Target, L-2-amino-thiazoline-4-carboxylic acid hydrolase from Desulfovibrionales: MIAARTAQAGLVARIWNSLLENMSPESAKKILTAAIQADAMTAGQAFARQAPHGPTLEHFATILERWKEDDALTIRDVRLAASTLTFTVTDCAYARAYAGMGLNPELGFILSCARDEPFANGYSPCLSMRRSQTIMQDHPCCQFTFTWRE

Starting binder, a nanobody of 125 residues: DVQLVESGGGLVQPGGSLRLSCAASGRTLGNYTTGWFRQAPGKEREFVVAINKSDWIRDAVSLEGRFTISRDNAKNTVYLQINSLRPEDTAVYYCASPRGSTDSFLSKESDYAYWGQGTLVTVSS

Predicted structure:
Amino acid sequence: MIAARTAQAGLVARIWNSLLENMSPESAKKILTAAIQADAMTAGQAFARQAPHGPTLEHFATILERWKEDDALTIRDVRLAASTLTFTVTDCAYARAYAGMGLNPELGFILSCARDEPFANGYSPCLSMRRSQTIMQDHPCCQFTFTWRE
Amino acid sequence: DVQLVESGGGLVQPGGSLRLSCAASGRTLGNYTTGWFRQAPGKEREFVVAINKSDWIRDAVSLEGRFTISRDNAKNTVYLQINSLRPEDTAVYYCASPRGSTDSFLSKESDYAYWGQGTLVTVSS
Repeated sequence: MIAARTAQAGLVARIWNSLLENMSPESAKKILTAAIQADAMTAGQAFARQAPHGPTLEHFATILERWKEDDALTIRDVRLAASTLTFTVTDCAYARAYAGMGLNPELGFILSCARDEPFANGYSPCLSMRRSQTIMQDHPCCQFTFTWRE
Repeated sequence: DVQLVESGGGLVQPGGSLRLSCAASGRTLGNYTTGWFRQAPGKEREFVVAINKSDWIRDAVSLEGRFTISRDNAKNTVYLQINSLRPEDTAVYYCASPRGSTDSFLSKESDYAYWGQGTLVTVSS
């Protein structure tokens, strides 16, 4: 997961620079954000199709196994209640990799953090996300709440 | 041969606390989910809380944060701390473990294969 995202980030950074040569930063950001979010939405829909009894919060929560693979994310305080999934990310290998590549932090947010909500929306219309802070935006952790409304 | 033994039940006043223990032999609890269930007099056994091998926690809806699950791998024991006890918490408490190892959040009685004999918690009114 990390290596694939890092390789994609390198290419996207070159595309980003080319877009900036030809349009306003606002337009370039809009185009790139739309592409990344559409990809995340599709991934969420694909994950929903894997649910053996249809989409549920319990099945959605299993994505955290994938997200922690290869030490990409260090996830703490995972709690699944009837309608909420909460957890804290205390370390993010994507943030370190992008910083090491010299990427603009805003671009780093678009490449990774901006995927999370569309992924949830693609998984189910019943599922919403709230995140109060992110490591990519120079906070000490990412705090997630996913809420399931029937 | 997997065996689970609950302990720590007893008589307690409303507002009090108890810590229940689930000690295991024949299985390393750190590699499996451990769940707590309870059965009040005249009612069906109901899910309370579980902890999986990654320390991820699944709660029942009605716990209001009063129940805390933890695991001590050195003692091969899972604990259930029950705070702010109420008369409606009076029940026989069971620990249980599934047949296989999984990271799924397990909350149904049918997910569990091995059960302890239970420990009685009585909260006097």

The site on the target has a helical part (E58, A61, T62, L64, E65 and K68) and a loop running from V78 to A82. The nanobody meets it mainly through CDR2 and CDR3. Residues are numbered sequentially along each chain, not by an antibody scheme. Every structure and binding outcome here comes from computation, with nothing measured in the laboratory. Each design is made from and compared with the baseline, the best design so far, which at first is the starting binder.

Design 1. Binder D59 lies against target R79, forms a salt bridge with it, and shares a backbone hydrogen bond with target L80. What does D59→Y do?

Result: The mutation is predicted to weaken binding, and D59 stays. The variant cannot be placed reliably on the target. A likely reason is that neutral tyrosine cannot replace the negative charge that pairs with R79.

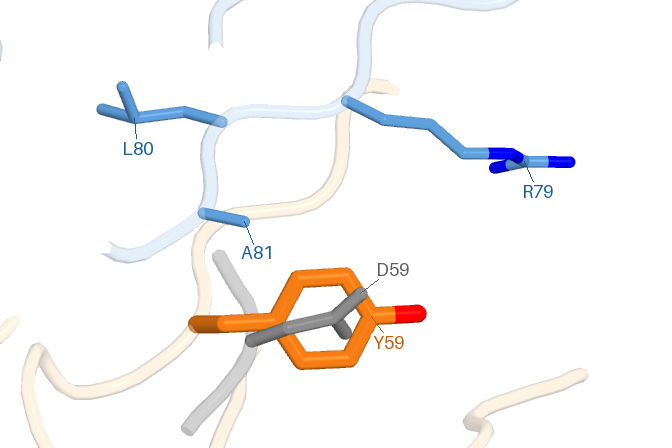
D59→Y near target R79, L80 and A81, with the old side chain gray, the new one orange and target residues blue. Dashes in these pictures mark polar contacts in a single prediction; the text counts only contacts that most of the models share.

Design 2. Binder W56, in CDR2, rests against target L64, E65, K68 and V78. How does W56→I fare?

Result: It is strongly disfavored by the calculation and is dropped. No dependable binding geometry emerges. Isoleucine is hydrophobic too, but it is probably too small to span helix and loop as the broad indole ring does.

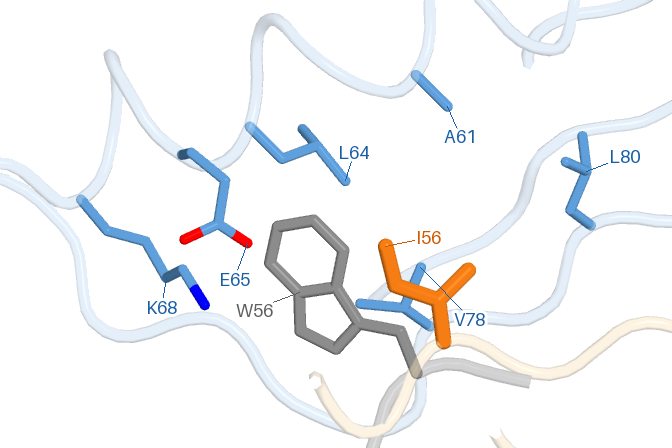
W56→I among target L64, E65, K68 and V78.

Design 3. Binder R58 pairs with target E58, lies against L80 and hydrogen-bonds to the A81 backbone. Binder F105 touches target A61, V78 and L80. What follows from R58→Q with F105→V?

Result: This design is predicted to bind far worse, so the baseline stands. Its placement is uncertain. Losing a charge pair and shrinking a hydrophobic side chain could each be costly, and their effects cannot be separated here.

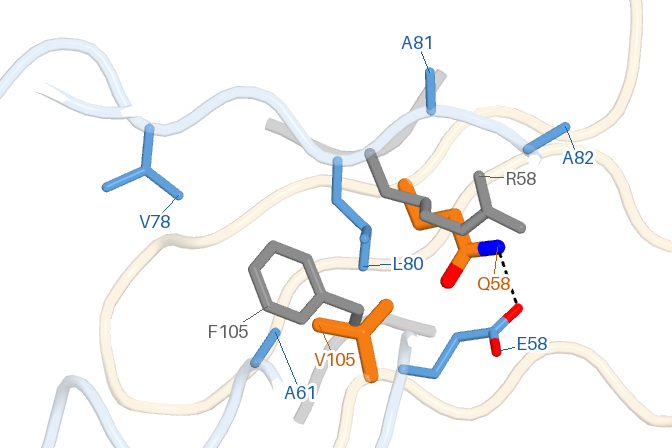
R58→Q and F105→V with target E58, A61, V78, L80 and A81.

Design 4. Binder I57 hydrogen-bonds through its backbone to the backbone of target V78 and L80. What is the effect of I57→Y?

Result: The change is computed to be highly unfavorable, and I57 stays. There is no trustworthy model of the new contacts. Although the original bonds belong to the main chain, side chains influence its shape: beta-branched isoleucine suits an extended strand, and a bulky ring may disturb the pairing.

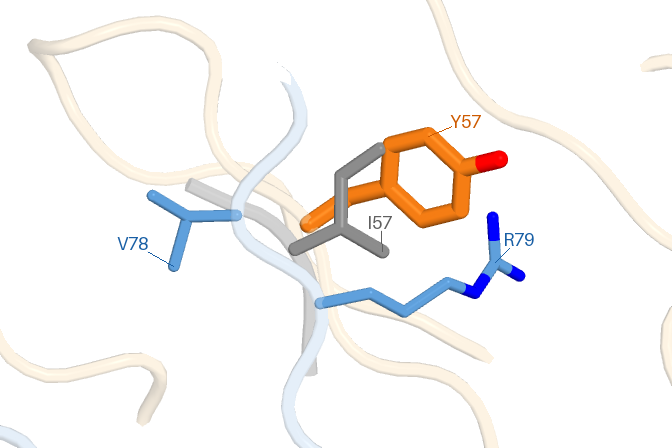
I57→Y overlaid on the baseline's pose, beside target V78 and R79.

Design 5. Binder D103, in CDR3, sits against target E65, bringing like charges together, while binder I57 pairs with the target loop's backbone. How does I57→H with D103→I compare?

Result: The pair is predicted to weaken binding greatly and is discarded. The complex is too uncertain to interpret. Any relief of charge repulsion may be outweighed by replacing I57, though isoleucine at 103 could also contribute.

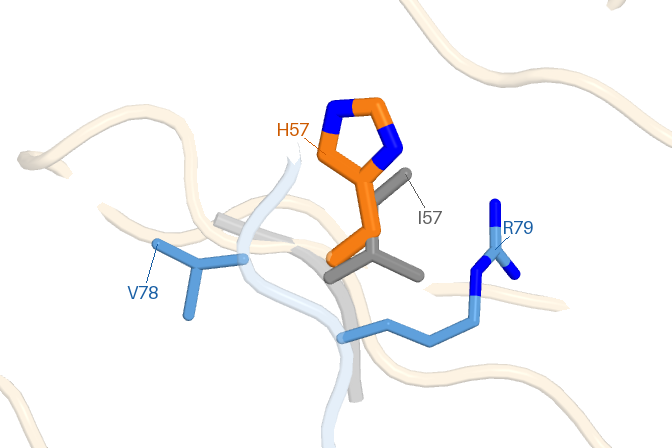
I57→H beside target V78 and R79.

Design 6. Binder S54 only grazes target K68, and binder D103 still sits next to target E65. What happens with S54→Y and D103→K?

Result: The design is predicted to bind better and becomes the baseline, carrying both mutations forward. Y54 lies against K68, K103 makes only light contact with E65, and binder S107 gains a hydrogen bond to target E58. The ring's added surface and the removal of an acid from an acidic neighborhood are both plausible causes, but neither is tested alone.

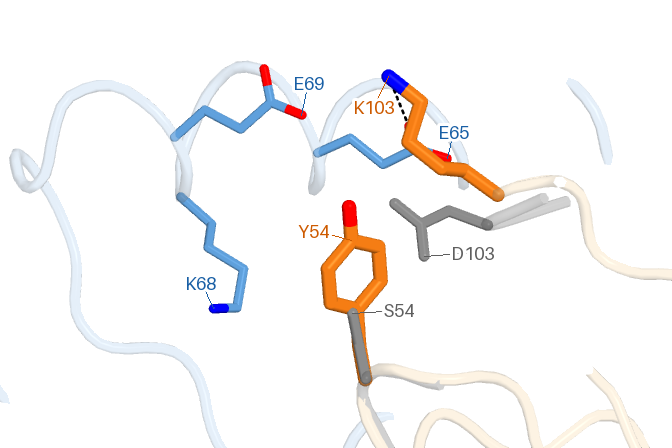
S54→Y and D103→K with target E65, K68 and E69.

Design 7. Binder D59 bonds to target R79 and L80, binder S104 brushes target E65, and binder F105 contacts target A61, V78 and L80. What do D59→P, S104→I and F105→Y do together?

Result: They are heavily disfavored by the calculation, and none is kept. No clear bound arrangement is found. Proline lacks both aspartate's charge and a backbone NH, while tyrosine brings a hydroxyl to a nonpolar patch. Either might be responsible, and the effect of I104 is unknown.

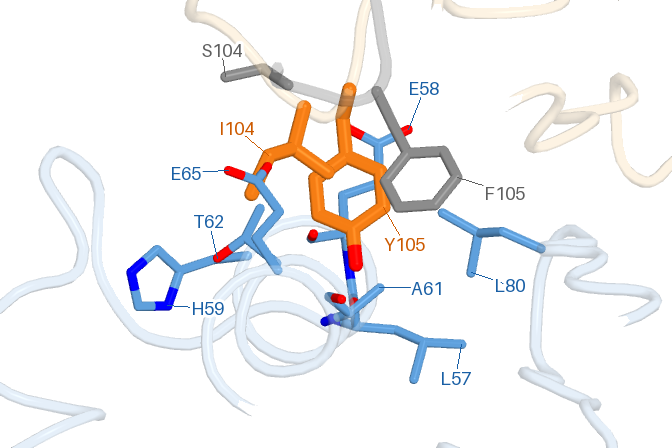
S104→I and F105→Y overlaid on the baseline's pose, near target E58, A61, T62, E65 and L80.

Design 8. Binder R58 forms a salt bridge with target E58 and leans on target L80. What does R58→K change?

Result: Predicted binding is about the same, and the baseline keeps R58. Lysine reproduces both contacts, which suggests that either long, positive side chain can serve here.

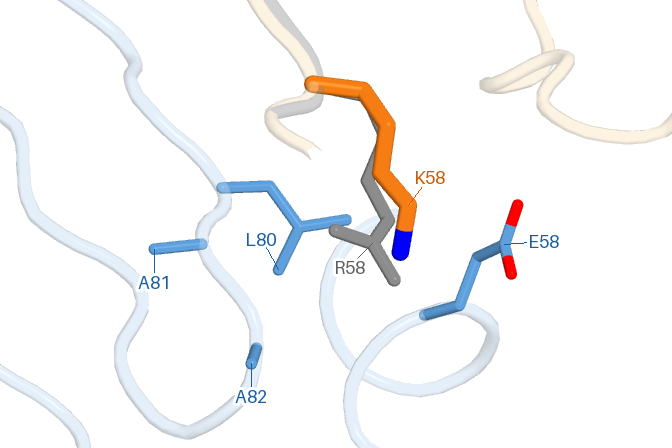
R58→K with target E58, L80, A81 and A82.

Design 9. Binder S104 makes only glancing contact with target E65. How does S104→L fare?

Result: It is predicted to strengthen binding, and L104 joins the baseline. Leucine settles against target T62 and E65, probably covering helix surface that serine is too short to reach. Elsewhere, binder Y54 gains a hydrogen bond to target E65, binder D59 fits more closely against target R79, and binder F105 reaches target E58. The hydrogen bond from binder S107 to E58 is lost.

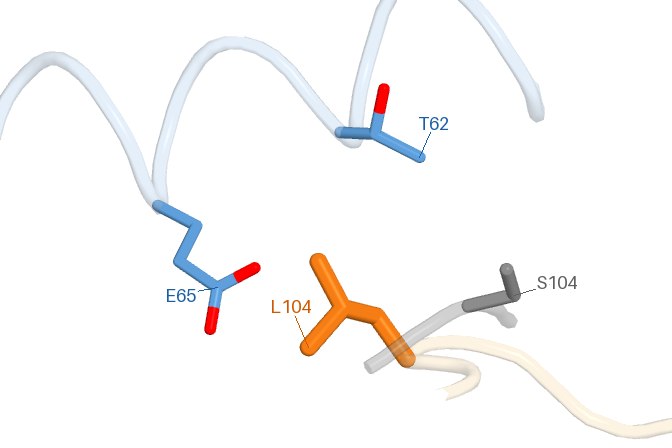
S104→L beside target T62 and E65.

Design 10. In this baseline, binder R58 touches target L80 but has no salt bridge to target E58. What does R58→K do in this setting?

Result: The mutation is computed to be roughly neutral, so R58 remains. Lysine keeps the L80 contact and forms the salt bridge to E58. That this brings no clear gain suggests the charge pair adds little here.

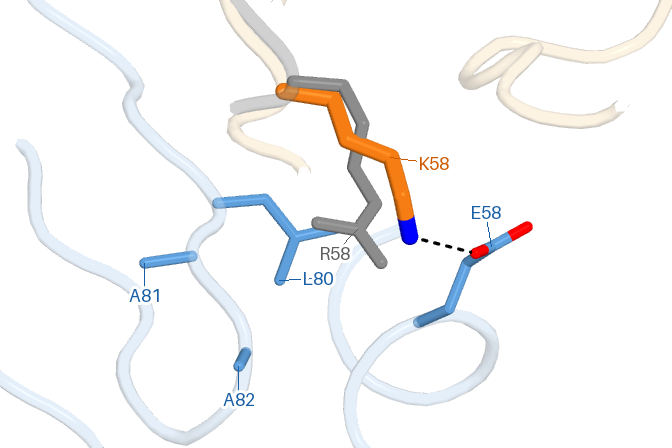
R58→K in the L104 background, with target E58, L80, A81 and A82.

Design 11. Binder Y54 hydrogen-bonds to target E65 and lies along E65 and K68. Binder I57 pairs with target V78 and L80, and binder F105 meets target E58, A61 and L80. What comes of Y54→W, I57→V and F105→A?

Result: The combination is predicted to bind much worse and is set aside. Its contacts cannot be assigned reliably. Cutting F105 back to a methyl group probably leaves a gap, although the other mutations may share the cost.

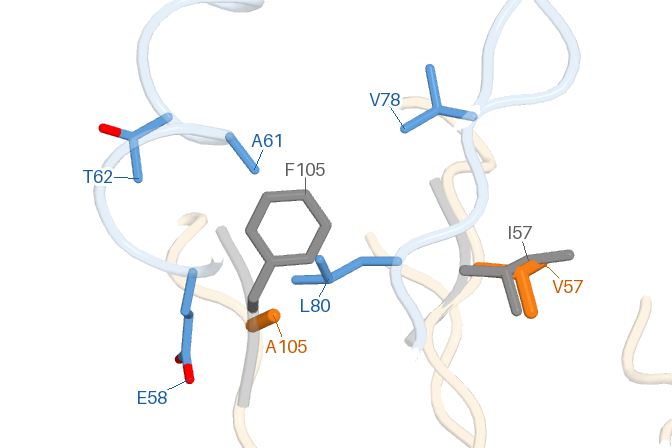
I57→V and F105→A overlaid on the baseline's pose, near target E58, A61, V78 and L80.

Design 12. Binder W56 covers target L64, E65, K68 and V78, binder L104 touches target T62 and E65, and binder F105 touches target E58, A61 and L80. What is the effect of W56→V, L104→Y and F105→R?

Result: The set is computed to be very unfavorable, leaving the baseline unchanged. The nanobody has no well-defined position. Valine at 56 recalls the smaller side chain of design 2, and arginine at 105 would put a charge against largely nonpolar surface. Tyrosine at 104 cannot be judged separately.

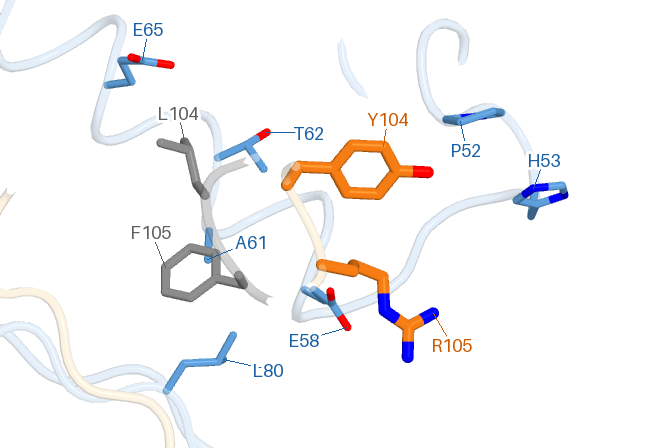
L104→Y and F105→R overlaid on the baseline's pose, near target E58, A61, T62, E65 and L80.

Design 13. Binder I57 runs along target V78 and L80, binder L104 sits on target T62 and E65, and binder F105 sits on target E58, A61 and L80. How do I57→V, L104→I and F105→I compare?

Result: Together they are predicted to weaken binding sharply, and none is adopted. No convincing complex results. All the new side chains are hydrophobic, so size and shape appear to matter at one or more of these positions.

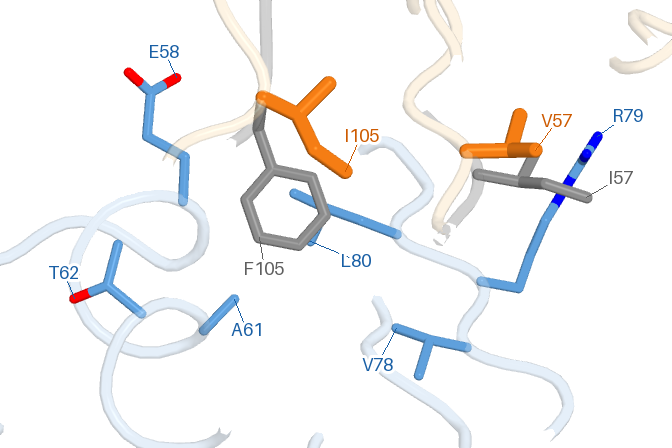
I57→V and F105→I with target E58, A61, V78, R79 and L80.

Design 14. Binder T102, D111 and Y112 lie in CDR3 and have no persistent contact with the target. What do T102→S, D111→E and Y112→F do?

Result: This design is favored by the calculation, and all three mutations enter the baseline. The new residues make no lasting contact with the target either, so contacts do not explain the gain. An effect on CDR3 conformation is possible but unproven.

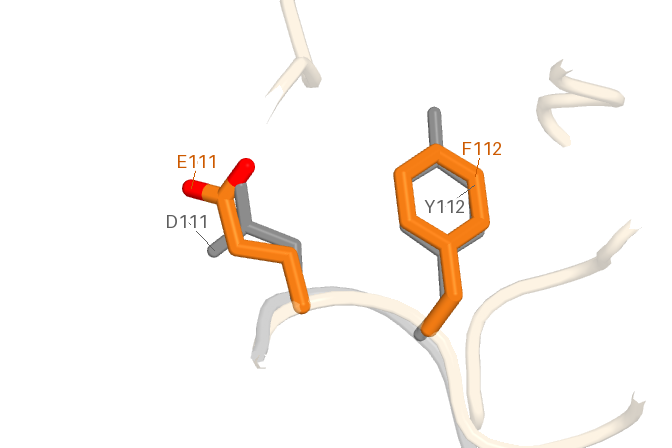
D111→E and Y112→F, with no target residue near enough to draw.

Design 15. Binder Y54 engages target E65 and K68. Binder I57 keeps its backbone bonds to target V78 and L80 and also touches R79, while binder F105 rests on target A61 and L80. What follows from Y54→V, I57→L and F105→Y?

Result: The variant is predicted to bind far worse and is not kept. Its interface is unresolved. Valine gives up the ring and hydroxyl of Y54, leucine changes the branching at 57, and tyrosine adds polarity at 105. Any of these could contribute.

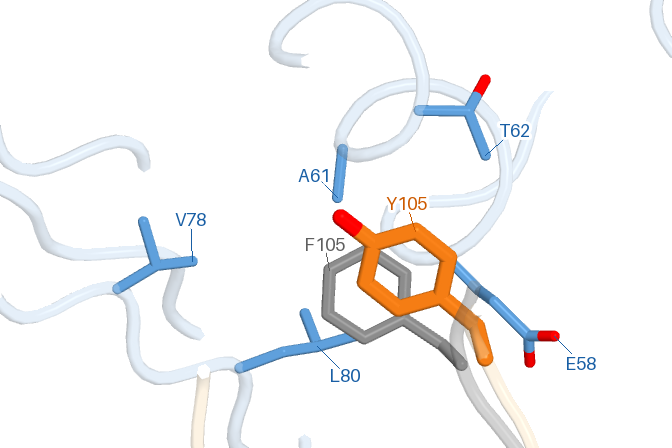
F105→Y overlaid on the baseline's pose, near target E58, A61, T62, V78 and L80.

Design 16. Binder F105 holds its ring against target A61 and L80. What does F105→M do alone?

Result: It is strongly disfavored by the calculation, and F105 stays. The model gives no reliable placement. Methionine is nonpolar but flexible, so the patch seems to prefer a flat, rigid ring. This also makes the loss of F105 a plausible contributor in the earlier combinations.

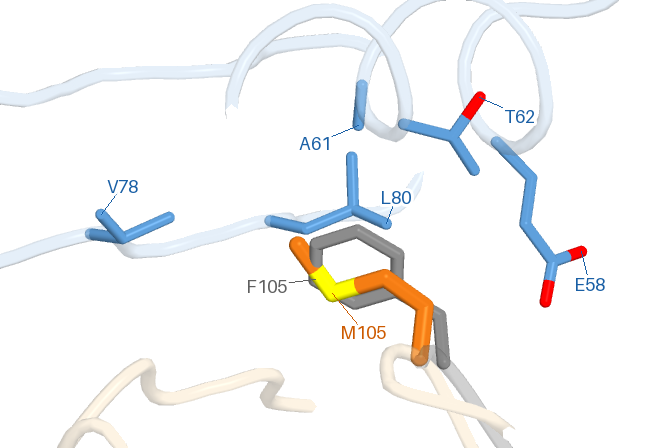
F105→M with target E58, A61, T62, V78 and L80.

The best design overall is design 14, which is predicted to bind far better than the start. It carries S54→Y, T102→S, D103→K, S104→L, D111→E and Y112→F, and its interface is modelled with confidence.

Final sequence: DVQLVESGGGLVQPGGSLRLSCAASGRTLGNYTTGWFRQAPGKEREFVVAINKYDWIRDAVSLEGRFTISRDNAKNTVYLQINSLRPEDTAVYYCASPRGSSKLFLSKESEFAYWGQGTLVTVSS

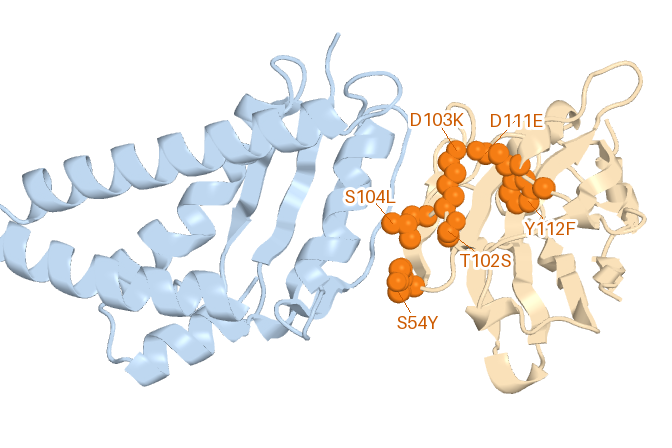
The whole final complex, with the target pale blue, the binder pale orange and side chains that differ from the start as orange spheres.

The predictions favor a binder that pairs its CDR2 backbone with the target loop and covers the neighboring helix with large side chains. On the loop side, they favor binder I57 along target V78 and L80, and an acidic binder D59 opposite target R79. Binder position 58 accepts arginine or lysine against target L80. Framework V61 also touches target A82, but is never varied.

Between helix and loop, the calculation favors aromatic rings: binder W56 across target L64, E65, K68 and V78, and binder F105 on target A61 and L80. Around target T62, E65 and K68, it favors leucine at binder 104, and tyrosine at 54 together with lysine in place of the acid at 103. Binder S102, E111 and F112 are favored as a group, for no evident structural reason.

The changes to avoid, judging from single mutations, are trading the ring of binder W56 or F105 for an aliphatic side chain and putting tyrosine in place of binder I57 or D59. Every design that alters one of these four residues is predicted to bind worse, while the predicted gains come from positions whose starting contacts are slight, absent or mismatched in charge.